User: A methionine sits on a strand of my target, a glycoside hydrolase family 16 protein from Acetobacteraceae, in a site that also holds tryptophans and acidic side chains. I have a 63-residue minibinder to vary against it.

Target: MTRSISAIVERLRQRIVPAMAGGFVMLGIGWAGLWGASFGASPGDMIDLKGRTLIFDEEFDRLSVSPHGPDTVWSAHTPWGGDFGDAGFRDKEPGLPFSVRDGILRIEMRKAADGKWQSGLLSSSPGYGRGFTAPYGYFEMRARLPAGDGVWPAFWLDELTPAGSGKHSLEVDIIEHYGRFPAAYNTTVTEWNPKNSHENHSQMHIQPVPSGSLSQAFHTYGAEVTPQWVIFYFDRREIWRTPAPSRPLGGLDVLVDLGLGGGWPIDKAPSPAIMEVDYIRVYQSRKAP

Starting binder: MFVEFKGNLLLFGKPAFDREKGKQLKDDYMVHLIDLEKSESLKFWNTTSKKDKKEFKKFKKTL

Predicted starting complex, target first:
């Protein structure tokens, strides 16, 4: 299924919501250049996992989840308790929003009878000092993502800090995919200042992929976090790196969710939309000699 | 949220966010300028900063 560059450009033009007042005009020729350069370049180096200790190993043979932990592997909410996007993140009921079968987690997003969208989020920590976190390592998800306008699946890391400490925190978005843009996904590193939004800072890479490929097959999405670098991987090959903060990191919470919207229209979003996750694994970083 | 292309350049704007309140900030953005050919992030503005907002507006006029 080969899509023409003109068709990809036209889809981007048609799908840009003018959430900004007045005047963004989509000139859609840059996508073709990125596509050619990104797919024509030498592949990045493969991550070397030989000899690394597996420090978190979620294969989804079972699902250990509760609203807030602490006695389960997963909590169904962020440690700070807030939902985001246009769907509510729900506690598990039989079959929804989470189910497991044959070592695959399903996160099912759907529009409920009352018109409200429901979906799911899993967090490896219910709060600072509890559950699983790691300051460094190689964090990987293998997943097949839903297609469709408005779907917003994500796999990400969030540095937990003591409540009320005012400490900066790091967010590593290993993948954010906006189904409106089926030929790309985003990797992002954000440093948050909880006391001053003026100081929030972010670095982003947009990874081109064959259009629709993220929903047609399982892929791996990974990040290695070291004291020096945050390094992103697609199908275990490096796609981008950016300097790590010049400070020791606290524990990174591991999160996966199927969001909705993220600032894009949801009027055509599929119900249901299904994110399938084969595993989430964390490998210990290789120690220096 | 917005996307704007000019040649090989992409502006990608995400709503600015207040982590303490858990809320998107109205009319402010974290904006990335990306070279699509090189897949490189060239510039970042946080429009909650007066300096960055002014610089971003100035840059946009050159597009």
């Amino acid at each position: 299924m080969t899509r023409s560059i003109s068709a990809i450009v036209e889809r981007l033009r048609q799908r840009i919501v003018p959430a900004m007042a007045g005047g963004f005009v989509m000139l859609g020729i840059g996508w073709a250049g990125l596509w050619g350069a990104s797919f024509g370049a030498s592949p990045g180096d493969m991550i070397d996992l030989k000899g690394r200790t597996l420090i978190f190993d979620e294969e989804f043979d079972r699902l250990s989840v509760s609203p807030h932990g602490p006695d389960t592997v997963w909590s169904a909410h962020t440690p700070w308790g807030g939902d985001f996007g246009d769907a509510g993140f729900r506690d598990k009921e039989p079959g929804l929003p989470f189910s497991v079968r044959d070592g695959i987690l399903r996160i099912e997003m759907r529009k409920a009878a009352d018109g409200k969208w429901q979906s799911g989020l899993l967090s490896s920590s219910p709060g600072y000092g509890r559950g699983f976190t790691a300051p460094y390592g190689y964090f990987e998800m293998r997943a097949r993502l839903p297609a469709g306008d408005g779907v917003w699946p994500a796999f990400w890391l969030d540095e937990l800090t003591p409540a009320g400490s005012g400490k900066h925190s790091l967010e590593v978005d290993i993948i954010e995919h906006y189904g409106r843009f089926p030929a790309a996904y985003n990797t992002t590193v954000t440093e948050w200042n909880p006391k001053n939004s003026h100081e929030n800072h972010s670095q982003m890479h947009i990874q081109p992929v064959p259009s629709g490929s993220l929903s047609q097959a399982f892929h791996t999405y990974g990040a290695e976090v070291t004291p020096q670098w945050v390094i992103f991987y697609f199908d275990r090959r490096e796609i981008w790196r950016t300097p790590a903060p010049s400070r020791p990191l606290g524990g990174l919470d591991v999160l996966v969710d199927l969001g909705l919207g993220g600032g894009w229209p949801i009027d055509k979003a599929p119900s249901p939309a299904i994110m399938e996750v084969d595993y989430i694994r964390v490998y210990q970083s290789r120690k220096a000699p | 949220m917005f996307v704007e292309f000019k040649g090989n350049l992409l502006l990608f704007g995400k709503p600015a966010f207040d982590r303490e309140k858990g809320k998107q900030l109205k009319d402010d953005y974290m904006v990335h300028l990306i070279d699509l050919e090189k897949s490189e992030s060239l510039k970042f503005w946080n429009t909650t900063s007066k300096k960055d907002k002014k610089e971003f507006k100035k840059f946009k006029k050159t597009l």

Model: That is the target's Met204, which the binder's Phe12, Lys14, His32 and Ile34 all touch. Every structure and outcome here is computed, and none is confirmed by experiment. Each mutant is compared with the template, the best binder so far.

User: Should I avoid Lys6 to Arg with Lys14 to Arg in the binder?

Model: Yes, predicted binding drops. Position 6 has no stable contact either way. Arg14, on the second strand, keeps lysine's salt bridge to the target's Glu176 and its contact with Met204. But the binder shifts, and its Met30 and Ile34 leave the target's Trp192 and Met204. Neither substitution can be blamed alone.

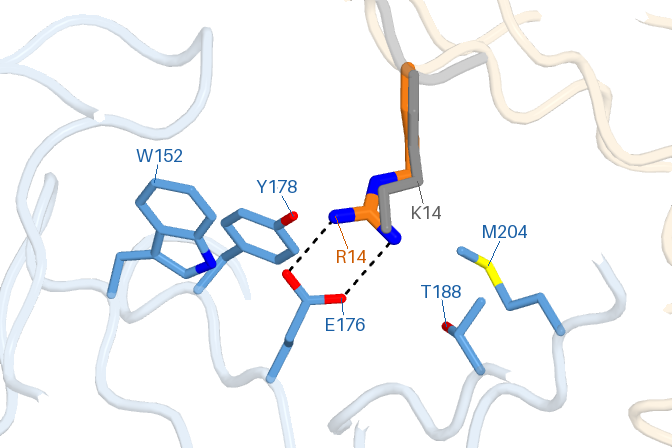
Lys14 to Arg near the target's Glu176 and Met204, with the old side chain gray, the new one orange and target residues blue. In every panel, a dashed line is a polar contact in that particular model; the description keeps to bonds found in a majority of the models.

User: Is Phe44 to Asp with Ser49 to Val affinity-enhancing, affinity-reducing or neutral?

Model: Strongly affinity-reducing, by prediction. Phe44, on the fourth strand, lies against the target's His201 and Ser202, which aspartate only grazes. Val49, in a loop, meets the target's His198 more fully than serine does. Losing the broad ring is the likelier cause, though the pair leaves that open.

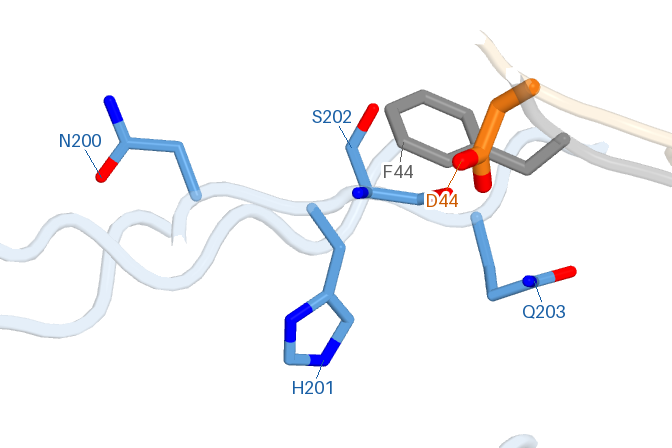
Phe44 to Asp beside the target's His201, Ser202 and Gln203.

User: I need a binder at least as good as the template. Does His32 to Ile clear that bar?

Model: No, it is predicted to fall short. On the third strand, histidine spans the target's Ser202, Gln203 and Met204. Isoleucine keeps only Met204, and the binder shifts. A flat, polar ring probably suits this partly polar stretch better.

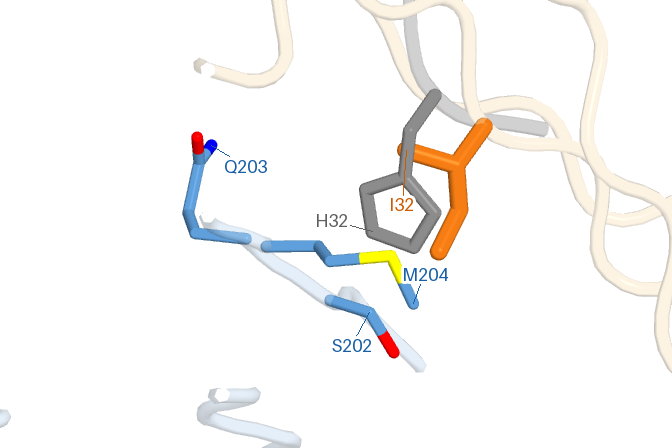
His32 to Ile against the target's Ser202, Gln203 and Met204.

User: Does Glu37 to Pro undermine what the template does well?

Model: Yes, severely: the prediction no longer places the binder reliably. This loop glutamate only brushes the target's Ala37, so contacts don't explain the loss. Proline removes a charge and restricts the backbone, and either might matter.

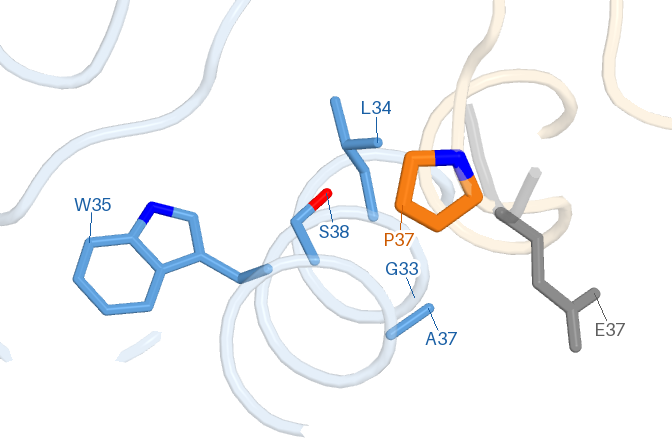
Glu37 to Pro, laid onto the template's pose, near the target's Trp35, Ala37 and Ser38.

User: Is Arg19 to Lys one to avoid?

Model: Not necessarily; it is predicted to be neutral. Both loop residues form salt bridges with the target's Asp158 and Glu171 and rest against Trp192. A long, positive side chain seems to be enough. The template keeps arginine.

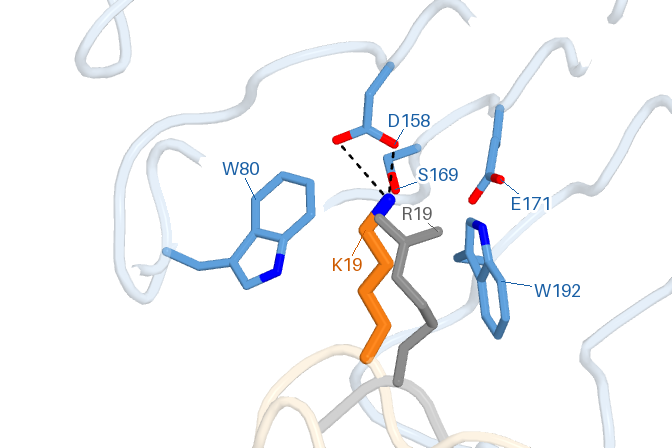
Arg19 to Lys among the target's Asp158, Glu171 and Trp192.

User: How would you classify Thr48 to Ser?

Model: Neutral in predicted affinity. In this loop, threonine hydrogen-bonds to the target's backbone at Ser197 and His198. Serine retains a hydroxyl and bonds to His198, while the shifted binder's Arg19 picks up Ser197. The trade appears even, and threonine stays.

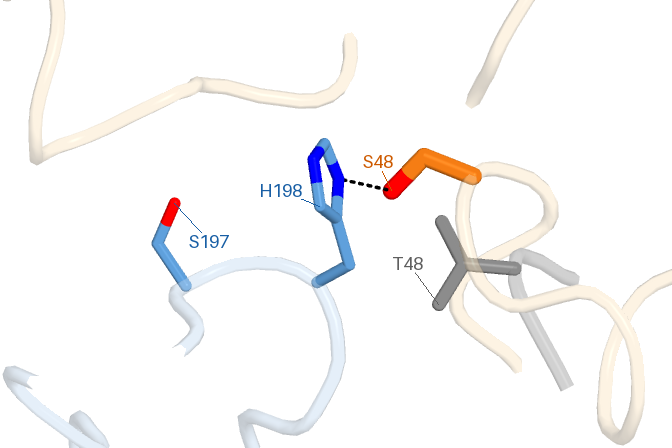
Thr48 to Ser beside the target's Ser197 and His198.

User: Does Lys14 to Asp with Lys60 to Gln at least match the template?

Model: No, its predicted binding is weaker. Asp14 loses the salt bridge to the target's Glu176 and merely skims Tyr178 and Met204. Position 60, in the helix, makes no lasting contact before or after. That points to the charge reversal near Glu176, without isolating it.

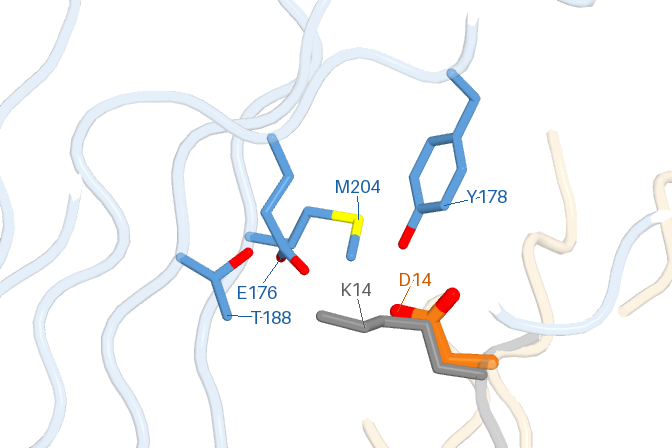
Lys14 to Asp near the target's Glu176, Tyr178 and Met204.

User: Does His32 to Met undercut the template?

Model: Yes, the predicted loss is large. Histidine covers the target's Ser202 through Met204, whereas this mutant has no trustworthy placement from which to read contacts. Together with the isoleucine result, this suggests that hydrophobic bulk cannot replace the ring.

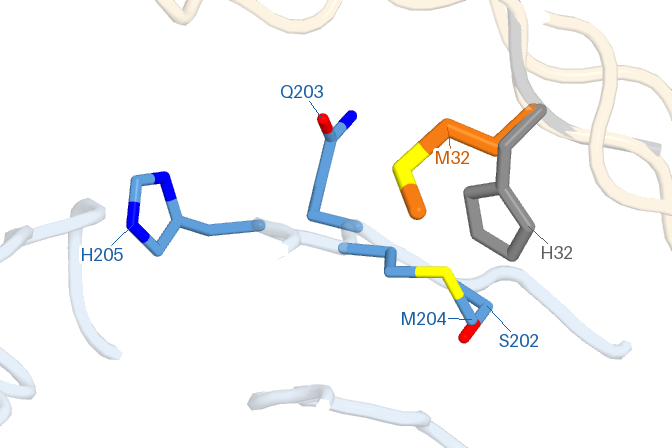
His32 to Met, laid onto the template's pose, by the target's Ser202 through His205.

User: Should I steer clear of Val3 to Leu with Ser41 to Thr?

Model: No, the pair boosts predicted binding and becomes the template. On the first strand, valine touches only the target's Trp264, while the longer leucine also reaches Ile5, Ile8 and Phe181. On the fourth strand, serine hardly meets the target, while threonine rests on Gln203 and hydrogen-bonds to the backbone of Met204. Fuller hydrophobic packing and better strand pairing could both contribute.

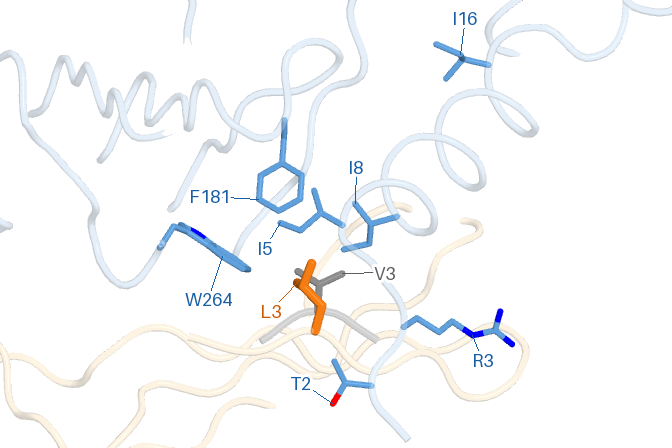
Val3 to Leu among the target's Ile5, Ile8, Phe181 and Trp264.

User: Does Asn8 to Asp with Leu36 to Ile enhance affinity, reduce it or leave it alone?

Model: It reduces predicted affinity. Both positions are in loops. Asn8 brushes the target's Arg11 and Arg15, and aspartate only brushes Arg13, forming no salt bridge. Leu36's backbone hydrogen bond to the target's Arg15 disappears with isoleucine. The shifted binder also loses Leu3's contact with the target's Ile8 and Trp264, which may be part of the cost.

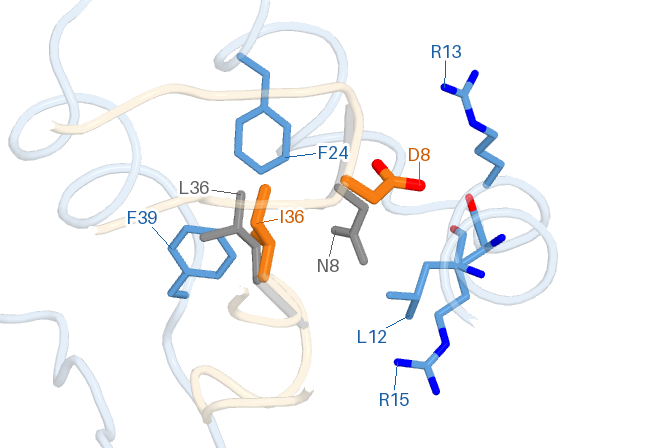
Leu36 to Ile and Asn8 to Asp near the target's Arg13, Arg15 and Phe39, with the old binder laid onto the new pose.

User: Is Asn8 to Gln with Lys38 to Leu at least as good as the template?

Model: No, it falls far short, with no dependable predicted pose. In the template, Asn8 lightly touches the target's Arg11 and Arg15, and the loop residue Lys38 grazes His205. Such faint contacts don't account for the result.

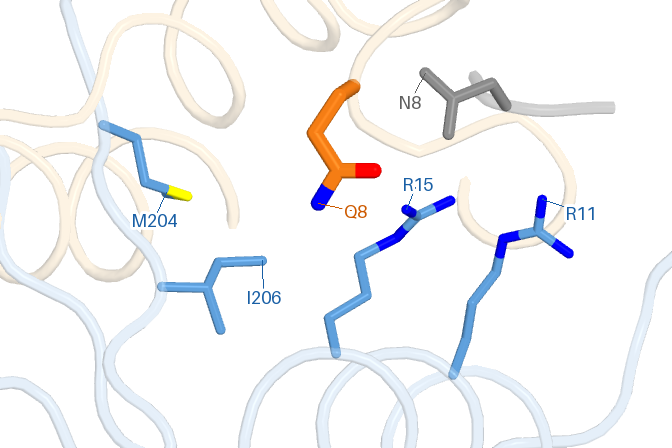
Asn8 to Gln, laid onto the template's pose, near the target's Arg11 and Arg15.

User: Does Met1 to Ile with Asn8 to Tyr undermine the template?

Model: Yes, predicted binding declines. The flexible terminal methionine lies against the target's Tyr178, Gly263 and Trp264, while isoleucine just skims Trp264. Tyr8 finds no steady partner, and the binder's Leu3 and Phe5 leave the target's Ile8. Lost reach at position 1 is plausible, but position 8 changes too.

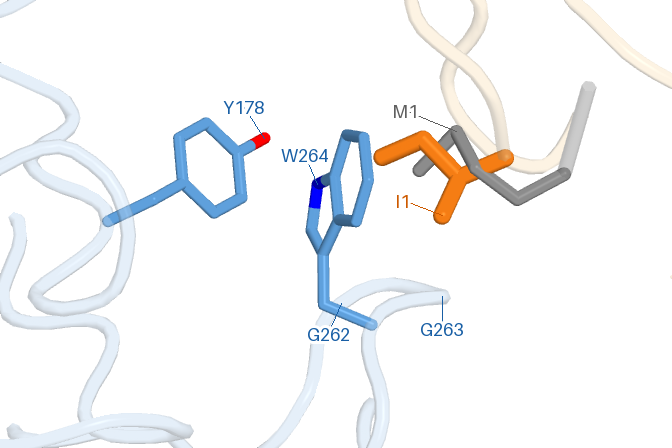
Met1 to Ile beside the target's Tyr178, Gly263 and Trp264.

User: Should Glu37 to Arg with Phe44 to Met be avoided?

Model: Yes, predicted binding drops sharply. Glu37 lightly touches the target's Arg15, whereas arginine, carrying the same charge as that neighbor, holds no contact. Phe44 covers the target's Asn200, His201 and Ser202, and methionine keeps only His201. Either substitution could be responsible.

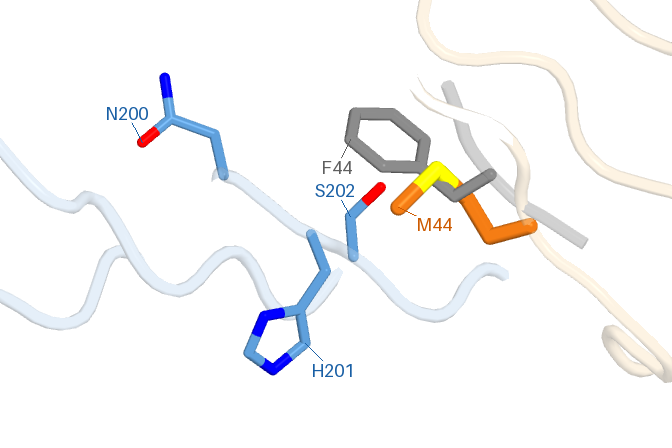
Phe44 to Met against the target's Asn200, His201 and Ser202.

User: Where does Glu37 to His fall: enhancing, reducing or neutral?

Model: Strongly reducing in the prediction, which cannot settle on a pose. Glutamate's slight contact with the target's Arg15 explains little. Still, the proline, arginine and histidine mutants all remove this negative charge, so it may matter more than its contacts suggest.

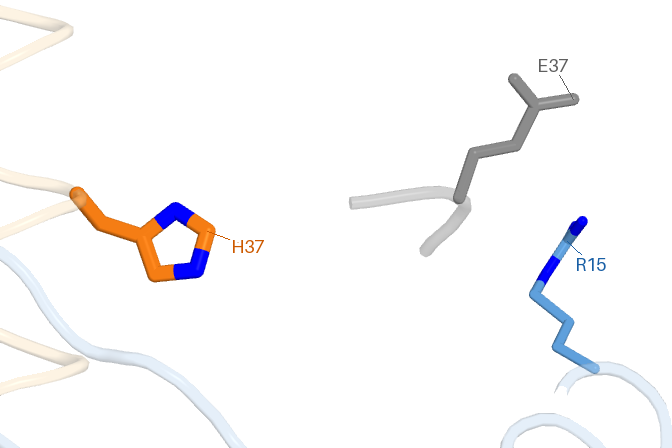
Glu37 to His, laid onto the template's pose, near the target's Arg15.

User: Does Phe44 to Gln meet the template's standard?

Model: No, it is predicted to fall far below. Glutamine hydrogen-bonds to the target's His201 and the backbone of Ser202, but gives up the ring's packing on Asn200 and Ser202. Since it is the only substitution, this is the clearest sign that the position needs a broad aromatic face, which would also fit the aspartate and methionine mutants.

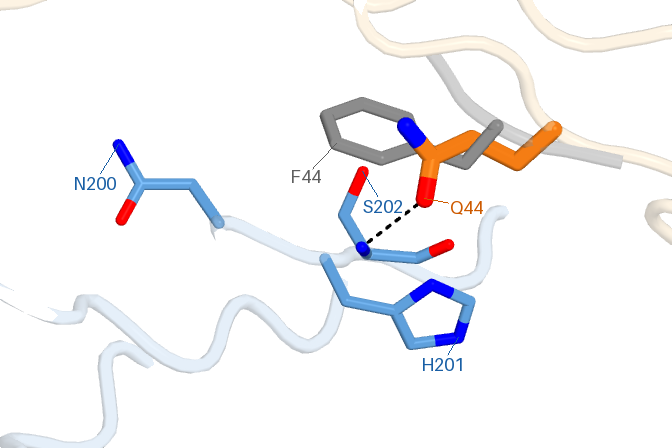
Phe44 to Gln beside the target's Asn200, His201 and Ser202.

User: Does Glu4 to Ile undermine what the template has going for it?

Model: No, it builds on it, improving predicted binding and becoming the template. On the first strand, glutamate touches the target's Thr2, while isoleucine only grazes Gly23. The gain seems indirect: in the shifted pose, the binder's Phe5 trades the target's Arg3 and Ile8 for hydrophobic Met26 and Trp31, and its His32 hydrogen-bonds to the target's Ser202.

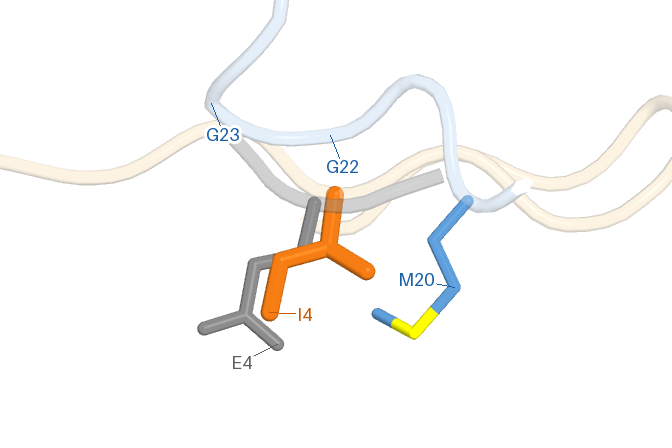
Glu4 to Ile near the target's Met20, Gly22 and Gly23, with the old binder laid onto the new pose.

User: Should I avoid Lys60 to Ile?

Model: Yes, predicted binding weakens. The helix lysine has no stable contact, and isoleucine gains the target's Ile8 and Leu12. But the binder moves, and its Arg19 loses the salt bridge to the target's Glu171, while its Gln24 loses a hydrogen bond to the target's Gly85. These losses may outweigh the new packing.

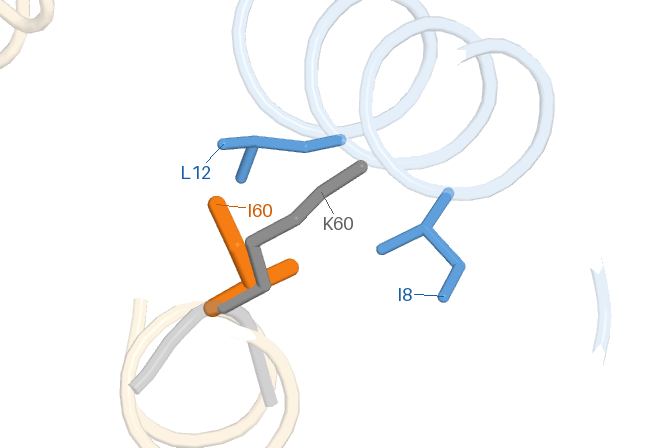
Lys60 to Ile beside the target's Ile8 and Leu12, with the old binder laid onto the new pose.

User: Which design is best overall?

Model: The one carrying Val3 to Leu, Glu4 to Ile and Ser41 to Thr. It is predicted to bind far better than the start, with a confidently modelled interface.

Final binder: MFLIFKGNLLLFGKPAFDREKGKQLKDDYMVHLIDLEKSETLKFWNTTSKKDKKEFKKFKKTL

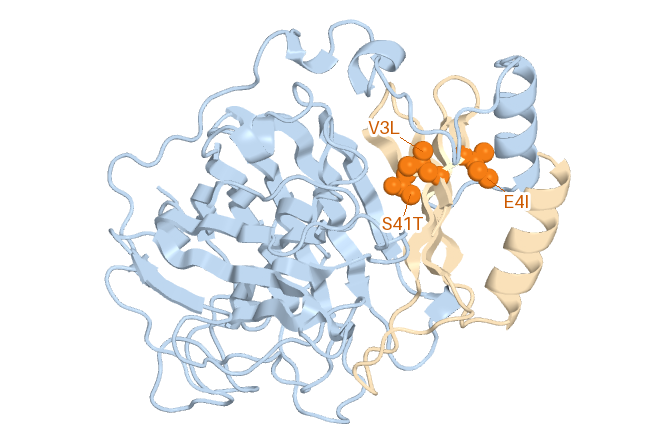
The final complex, with the target pale blue, the binder pale orange and side chains that differ from the start as orange spheres.

User: What does this target want from a binder?

Model: Along the target's Asn200 to Met204, the predictions favor rings at binder positions 32 and 44, histidine and phenylalanine respectively, with Thr41 bonding to the strand's backbone. The acidic residues call for positive partners: Lys14 for the target's Glu176, and arginine or lysine at 19 for its Asp158 and Glu171. Threonine or serine serves at 48.

They also favor a hydrophobic start to the binder: Met1 and Leu3 against the target's Trp264, then Ile4, and Phe5 against the target's Met26 and Trp31. Glu37 is worth keeping, and in the final model it forms a salt bridge with the target's Arg15.

The predictions argue against replacing His32, Glu37 or Phe44, and against isoleucine at 60, where added contact comes with losses elsewhere. An acid at 14 and substitutions at Asn8 also look unfavorable, though those appear only alongside other changes.